# Shaping a nanobody against a YceI-like protein

The target is a lipid/polyisoprenoid-binding YceI-like domain-containing protein from Bdellovibrionales. The modelled site lies mainly on lysine-rich strands, with helix and loop residues nearby.

Target sequence: MKNFNSKLSVAAFAILFSLLSFSHSGQAQSVEVDVKLTPAGDFVAKTTDVKGQAFMKDNAVMAKDVVVSLKNLKTGIELRDKHTKKHLEVEKYPEVVLVKAVGKEGKGKGKIKLRGKEKVVEGTYKVSSDHKTLDASFPIQLSDFDITGINYMGVGVNDKVTVRIQLPLKELVATTKNSK

Starting nanobody (VHH): EVQLLESGGGEVQPGGSLRLSCAASGFTVSRYDMSWYRQAPGKQREWVSTIYYVGFTFYAESVKGRFTISRDNAKNTLYLQMSSLRAEDTAVYYCAKGDPNSFAFPGEEDAFDYWGQGTLVTVKP

The predicted pose of the binder on its target:
């Protein structure tokens, strides 16, 4: 009998990923959201309150249960921070969760939970040259999450925003020889 | 109405090849994640391969290098090209359509909302 059930196969990758989610310590990580305003006044909303990491094996990347706290979200203007958190209902929904994500060849898709709604998103990613960080970028439409009607004194927020996330990346080393 | 109709199964000698087809109706194949699963007699259903609608593909380790998943958008059909077949590949093969509001990691069934009735592949001992 050959080595049919390598524990480091694609299926083992998914299983190992689930187990590793409980044991990881935090790493430096961030989320930035590019917000476009009409007619002008674009800004970036930022937080480093991110828990979780991505995993890489066989040129594929995956992430599960990455949690972003919105409590310390910054927009560069304190009053805007308060208004943004109110529109996101942060007191009721303090977290955004990347429930699952999978990517290969620089393209990916994920499911996020934001403001109590789950939606599938798609985007792109790059792996750092040292293979220790993953930078992903994906658009979301605010109306998909019932976030509508945002207007700051005649300046409207475009429905489509771009999320950029940086996560620690752990490269999973597979045994290339099936030892049985 | 969503329907998935597998075909192309049959008997084959070890080392042989088969191409399975899954004709889809009621949806556009290229807009959904699509998968092949199989179930051998007396065993649990196991994942074979997935093509995500954005185009990238994954394979179970047991079939990697021997099987190729593909789709033909003009015919609205999913394929599984199988080569170097072995006795342990004997199974009923099912195609599955992804749920537009979710997706599976490779090997997870929870994101698939419609399944075909299957086509039998028998690889002779």
């Amino acid at each position: 009998m050959k080595n049919f059930n390598s524990k480091l196969s694609v299926a083992a990758f998914a299983i190992l990923f689930s187990l590793l989610s409980f044991s990881h310590s935090g790493q430096a990580q961030s989320v930035e959201v590019d917000v476009k305003l009409t007619p002008a006044g674009d800004f970036v909303a930022k937080t480093t309150d991110v828990k979780g990491q991505a995993f890489m094996k066989d040129n594929a990347v995956m992430a599960k249960d990455v949690v972003v706290s919105l409590k310390n979200l910054k927009t560069g203007i304190e009053l805007r921070d308060k208004h943004t958190k109110k529109h996101l209902e942060v007191e009721k929904y303090p977290e955004v969760v990347l429930v699952k994500a999978v990517g290969k060849e620089g393209k990916g898709k994920g499911k996020i939970k934001l403001r109590g709604k789950e939606k599938v998103v798609e985007g792109t990613y790059k792996v750092s040259s040292d293979h220790k960080t993953l930078d992903a970028s994906f658009p979301i439409q605010l109306s998909d999450f019932d976030i509508t009607g945002i207007n700051y004194m005649g300046v409207g927020v475009n429905d489509k925003v771009t999320v950029r996330i940086q996560l620690p990346l752990k490269e999973l080393v597979a045994t290339t020889k099936n030892s049985k | 109405e969503v329907q998935l109709l597998e075909s192309g199964g049959g008997e084959v000698q070890p080392g042989g090849s088969l191409r399975l087809s899954c004709a889809a109706s009621g949806f556009t194949v290229s807009r959904y994640d699509m998968s092949w699963y199989r179930q051998a007699p007396g065993k649990q259903r196991e994942w074979v391969s997935t093509i995500y609608y954005v185009g990238f593909t994954f394979y179970a380790e047991s079939v990697k290098g021997r099987f190729t998943i593909s789709r033909d958008n003009a015919k609205n059909t999913l394929y599984l090209q199988m080569s170097s077949l072995r006795a342990e590949d004997t199974a009923v093969y099912y195609c599955a359509k992804g749920d537009p509001n979710s997706f599976a990691f490779p090997g997870e069934e929870d994101a698939f909302d419609y399944w075909g009735q299957g086509t039998l592949v028998t690889v002779k001992p």

Nothing here is measured in a laboratory: the structures are predicted, and each outcome is judged from the computed interface. Numbering runs sequentially along each chain, and every replacement is in the binder.

## 1. Ser102→Asp

Q: Ser102 in the binder's CDR3 hydrogen-bonds to target Lys111. What does aspartate do here?

A: The modelled interface improves greatly, and this variant becomes the running best. Asp102 forms salt bridges with target Lys100 and Lys111, while binder Glu108 loses its bridge to Lys100. A negative charge between the lysines probably explains the gain.

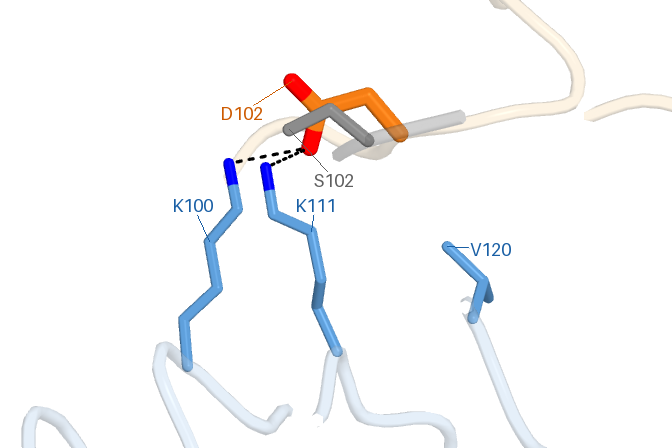
Ser102→Asp, with the old side chain gray, the new one orange, and target Lys100, Lys111 and Val120 blue. Throughout, dashed lines are the polar contacts of just the one model drawn; the text counts only contacts that most of the models share.

## 2. Tyr53→Arg

Q: Binder Tyr53, in CDR2, rests against target Glu122 and hydrogen-bonds to it. How does arginine compare?

A: It is expected to help and is carried forward. Arg53 stays against Glu122 and forms a salt bridge, suggesting that this acid prefers a positive partner.

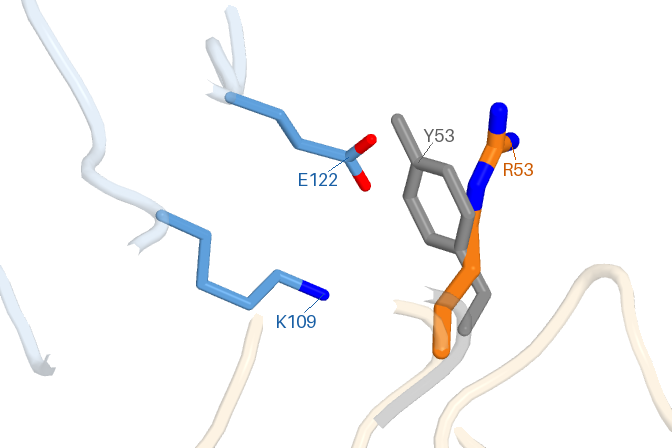
Tyr53→Arg beside target Lys109 and Glu122.

## 3. Phe56→Tyr

Q: Phe56 in CDR2 lies across target Val102, Gly103, Lys104, Lys107 and Gly108. What follows from adding tyrosine's hydroxyl?

A: The modelled interface deteriorates sharply, so Phe56 stays. Tyr56 keeps only the lysine contacts. The hydroxyl may prevent the ring from settling against the valine and glycines.

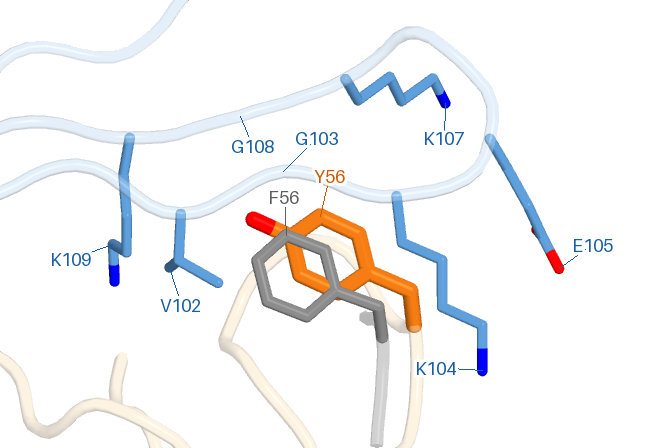
Phe56→Tyr with target Val102, Gly103, Lys104, Lys107 and Gly108.

## 4. Val54→Leu

Q: Binder Val54, in CDR2, contacts target Glu122. What happens with the longer leucine?

A: The replacement is predicted to be helpful and joins the running best. Leu54 keeps that contact, reaches target Lys107 and Gly108, and makes a backbone hydrogen bond to Lys107. Its extra reach seems to seat the loop more snugly.

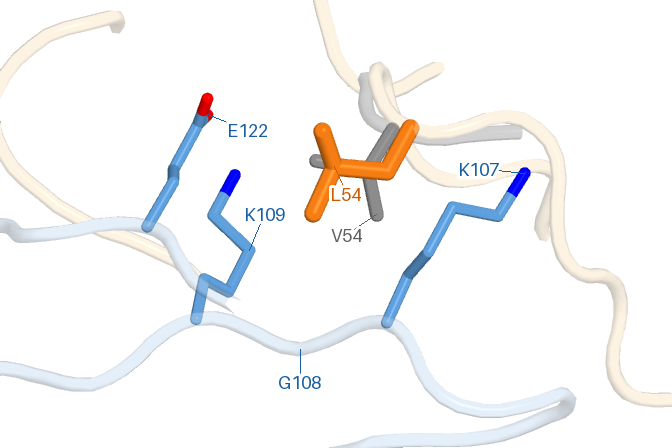
Val54→Leu near target Lys107, Gly108 and Glu122.

## 5. Asp102→Glu

Q: Binder Asp102 pairs with target Lys100 and Lys111. Does it matter if glutamate carries the charge?

A: The replacement is expected to hurt and is dropped. Glu102 bridges only Lys111, while Lys100 returns to binder Glu108. The longer chain probably positions the charge less well.

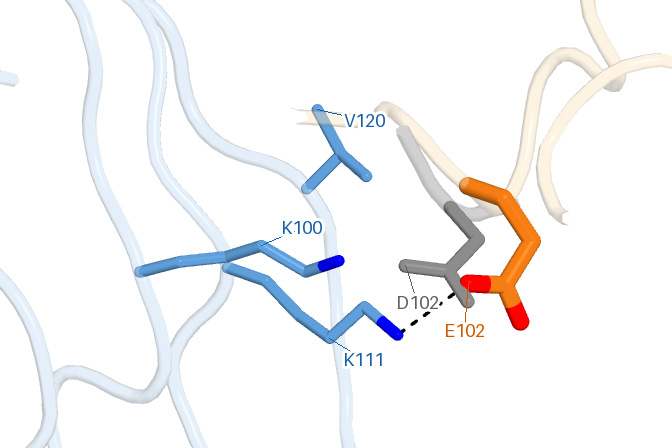
Asp102→Glu beside target Lys100 and Lys111.

## 6. Gly107→Thr

Q: Gly107 in CDR3 only grazes target Val10. How does threonine fare?

A: It is predicted to be very harmful, and glycine remains. Thr107 merely brushes target Ser6 and Val10, so the contacts do not explain the result. The loop may need a backbone shape that favors glycine.

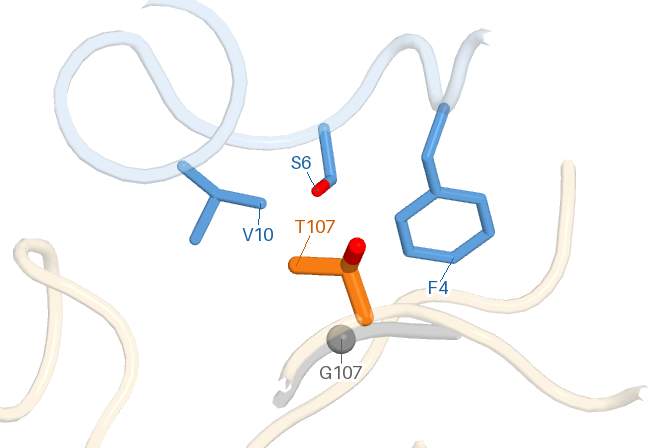
Gly107→Thr near target Phe4, Ser6 and Val10.

## 7. Phe103→Ser

Q: Phe103 in CDR3 covers target Lys100, Ala101, Val102, Lys109, Gly110, Lys111 and Val120, with a backbone hydrogen bond to Lys100. What if it becomes serine?

A: The modelled interface deteriorates, and the variant is set aside. Ser103 contacts only Gly110, and binder Asp102 loses its bridge to Lys100. A small polar group likely leaves this patch poorly covered.

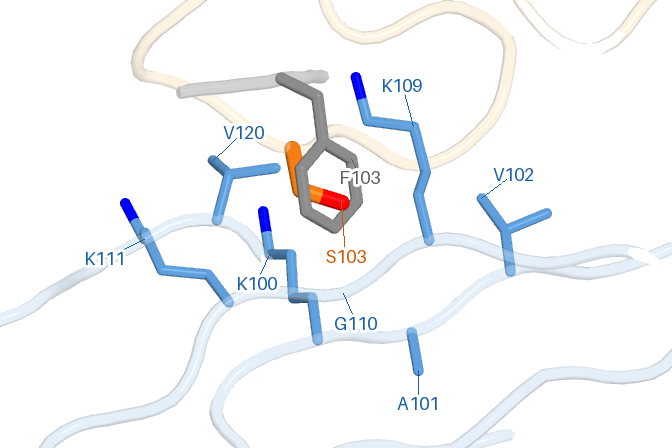
Phe103→Ser with target Lys100, Val102, Gly110 and Val120.

## 8. Pro106→Met

Q: Pro106 in CDR3 leans on target Met62. What does methionine change?

A: This variant is predicted to be harmful, so proline is kept. Met106 retains Met62 and adds target Val10 and Phe13, but the binder shifts position. Proline's rigidity may be worth more than the added contacts.

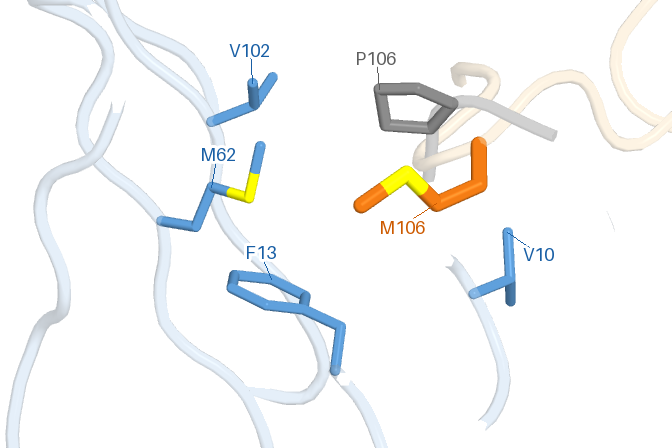
Pro106→Met among target Val10, Phe13 and Met62.

## 9. Phe56→Glu

Q: Binder Phe56 spans target Val102, Gly103 and Gly108 as well as Lys104 and Lys107. How does an acid suit this spot?

A: It is expected to hurt badly and is not adopted. Glu56 touches the lysines without forming salt bridges and loses the other contacts. Together with the tyrosine variant, this suggests a preference for a fully nonpolar ring.

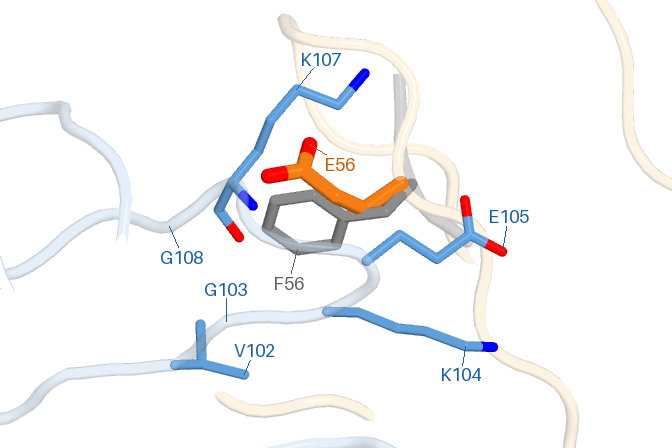
Phe56→Glu near target Val102, Lys104 and Lys107.

## 10. Asp102→Tyr

Q: What happens when tyrosine replaces binder Asp102, the salt-bridge partner of target Lys100 and Lys111?

A: The modelled interface deteriorates greatly, leaving the running best unchanged. Tyr102 just skims target Val120, and binder Phe103 loses its backbone hydrogen bond. Lost charge and added bulk probably both contribute.

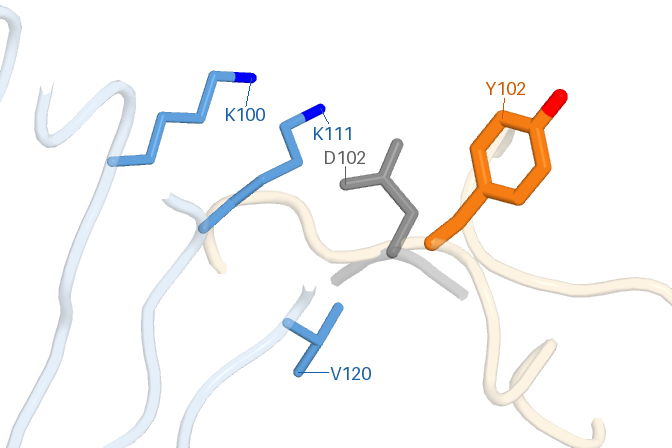
Asp102→Tyr with target Lys100, Lys111 and Val120.

## 11. Phe103→Val

Q: Binder Phe103 covers the target patch around Val102, Gly110 and Val120. How does valine do in its place?

A: It is predicted to be harmless but offers no gain, so Phe103 stays. Val103 still contacts target Lys100, Lys109, Gly110, Lys111 and Val120, although the backbone hydrogen bond goes and binder Glu108 takes over Lys100 from Asp102. A smaller hydrophobic group apparently covers enough.

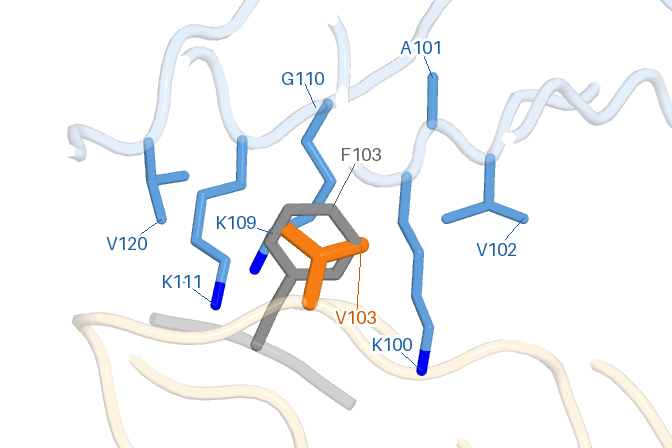
Phe103→Val against target Lys100, Lys109, Gly110, Lys111 and Val120.

## 12. Leu54→Asn

Q: Binder Leu54 nestles against target Lys107, Gly108 and Glu122, with a backbone hydrogen bond to Lys107. What about the similarly sized asparagine?

A: The predicted harm is large, and leucine is retained. Asn54 loses the hydrogen bond and hardly meets the target, while binder Arg53 ends up near the like-charged target Lys109. A short polar side chain probably cannot supply leucine's packing.

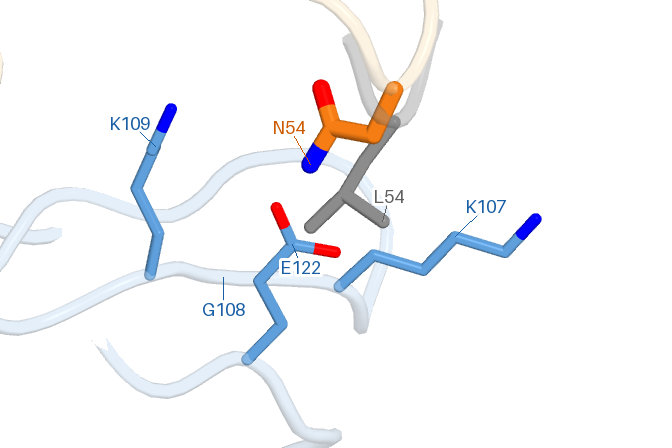
Leu54→Asn beside target Lys107, Gly108, Lys109 and Glu122.

## 13. Phe58→Pro

Q: Phe58 in CDR2 sits on target Ala60, Val102 and Lys104. What effect does proline have?

A: The modelled interface deteriorates severely, and the replacement is discarded. Pro58 makes no lasting contact, the binder shifts, and its Leu54 and Phe56 lose interactions too. Proline may distort the backbone besides removing the aromatic ring.

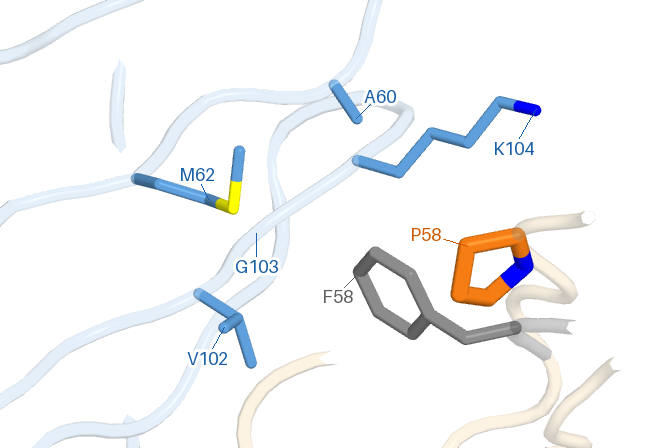
Phe58→Pro with target Ala60, Val102 and Lys104.

## 14. Leu54→Arg

Q: Binder Leu54 touches target Lys107, Gly108 and the acidic Glu122. How does arginine fit?

A: It is expected to hurt, so Leu54 remains. Arg54 keeps the Lys107 and Glu122 contacts and hydrogen-bonds to the backbones of target Gly108 and Gly123, but binder Phe56 leaves target Val102. Arginine's long stem may replace leucine's packing only in part.

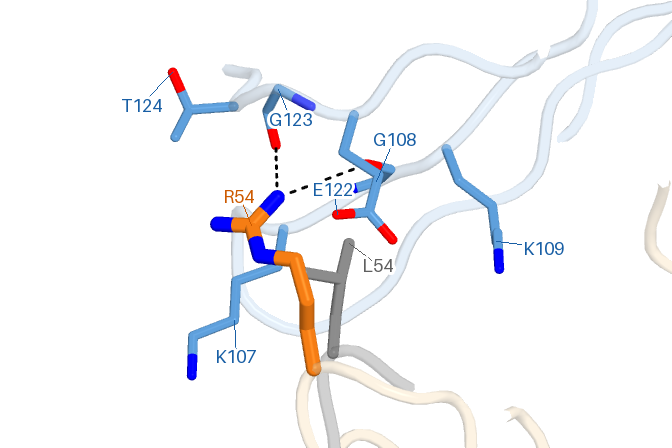
Leu54→Arg near target Lys107, Gly108, Glu122 and Gly123.

## 15. Asn101→Arg

Q: Asn101 in CDR3 has only glancing contact with target Val120. Does arginine make a difference?

A: The modelled interface is essentially unchanged, and the running best keeps asparagine. Arg101 makes the same faint contact, suggesting that this side chain contributes little.

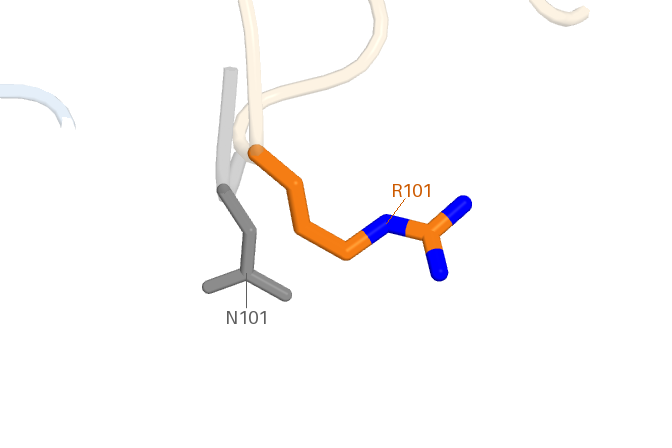
Asn101→Arg, with no target residue close enough to be drawn.

## 16. Phe58→Asn

Q: What if asparagine replaces binder Phe58 against target Ala60, Val102 and Lys104?

A: This is predicted to be very harmful, and phenylalanine stays. Asn58 scarcely reaches Ala60 and Lys104 and loses Val102. Since asparagine lacks proline's backbone constraint, the missing ring is the likely common cause.

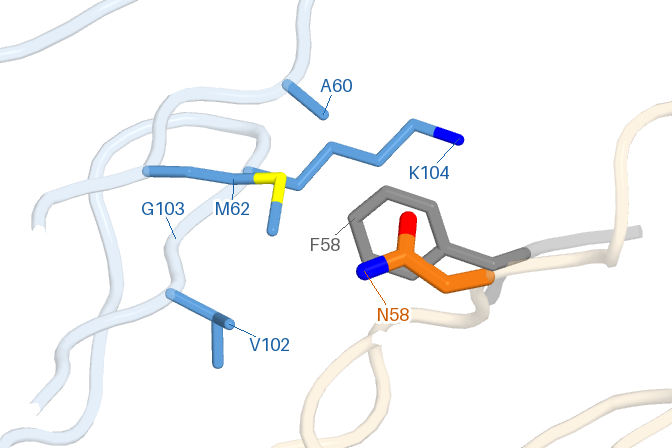
Phe58→Asn beside target Ala60, Val102 and Lys104.

## 17. Thr57→Ser

Q: Thr57 in CDR2 makes a backbone hydrogen bond to target Lys104. What comes of trimming it to serine?

A: The replacement is predicted to be neutral and is not carried forward. Ser57 keeps the bond, which presumably does not depend on threonine's methyl group.

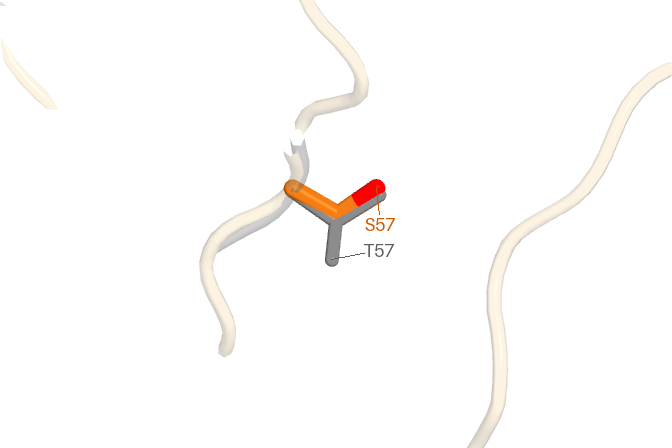
Thr57→Ser, drawn without target residues.

## 18. Phe103→Glu

Q: The patch under binder Phe103 includes target Lys100, Lys109 and Lys111. How does glutamate fare among them?

A: The modelled interface deteriorates, so Phe103 is kept. Glu103 gains a salt bridge with Lys109 but rests only on that residue and Lys100, and binder Asp102 loses its Lys100 bridge. The new charge pair seemingly cannot offset the lost hydrophobic cover.

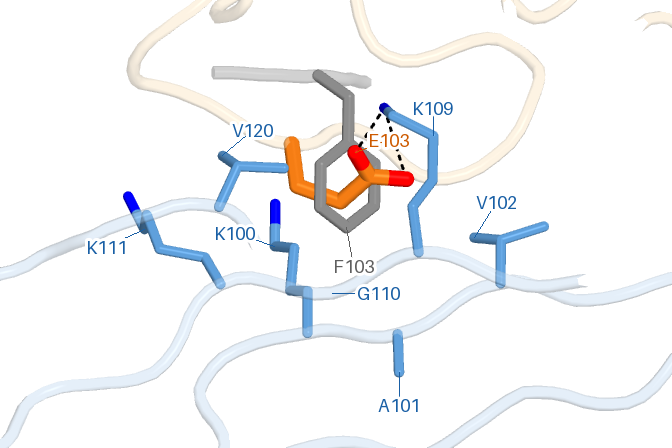
Phe103→Glu among target Lys100, Lys109 and Lys111.

## The resulting design

The overall best is variant 4, which combines Ser102→Asp, Tyr53→Arg and Val54→Leu. Its interface is confidently predicted and computed to be far better than the starting one.

Final sequence: EVQLLESGGGEVQPGGSLRLSCAASGFTVSRYDMSWYRQAPGKQREWVSTIYRLGFTFYAESVKGRFTISRDNAKNTLYLQMSSLRAEDTAVYYCAKGDPNDFAFPGEEDAFDYWGQGTLVTVKP

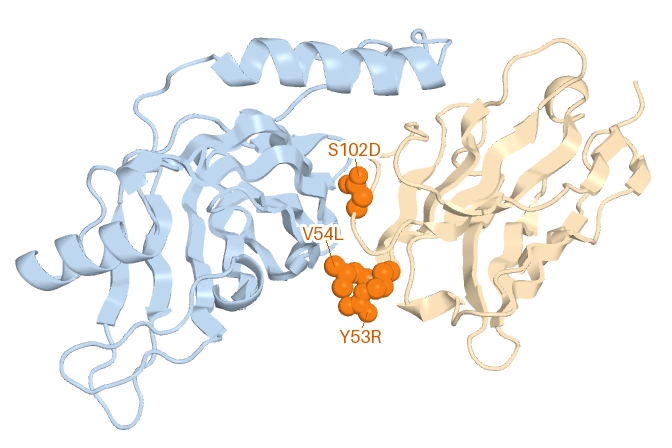
The final complex, with the target pale blue, the binder pale orange and the replaced side chains as orange spheres.

## What this target wants

The predictions favor well-placed complementary charges: a short acid at binder position 102 for target Lys100 and Lys111, and arginine at binder position 53 for target Glu122.

They also favor hydrophobic cover over the strands. In the binder, that means phenylalanine at 56 and 58, leucine at 54, and phenylalanine or valine at 103. Binder Pro106 and Gly107 are best kept, perhaps for loop shape, while positions 57 and 101 tolerate the replacements tried.

The predictions argue against polar replacements at those hydrophobic positions and against side chains larger than aspartate at binder position 102. Although the site is rich in lysine, trading binder Phe56 or Phe103 for glutamate is expected to hurt, probably because the lysines' carbon stems and their neighbors also form a packing surface.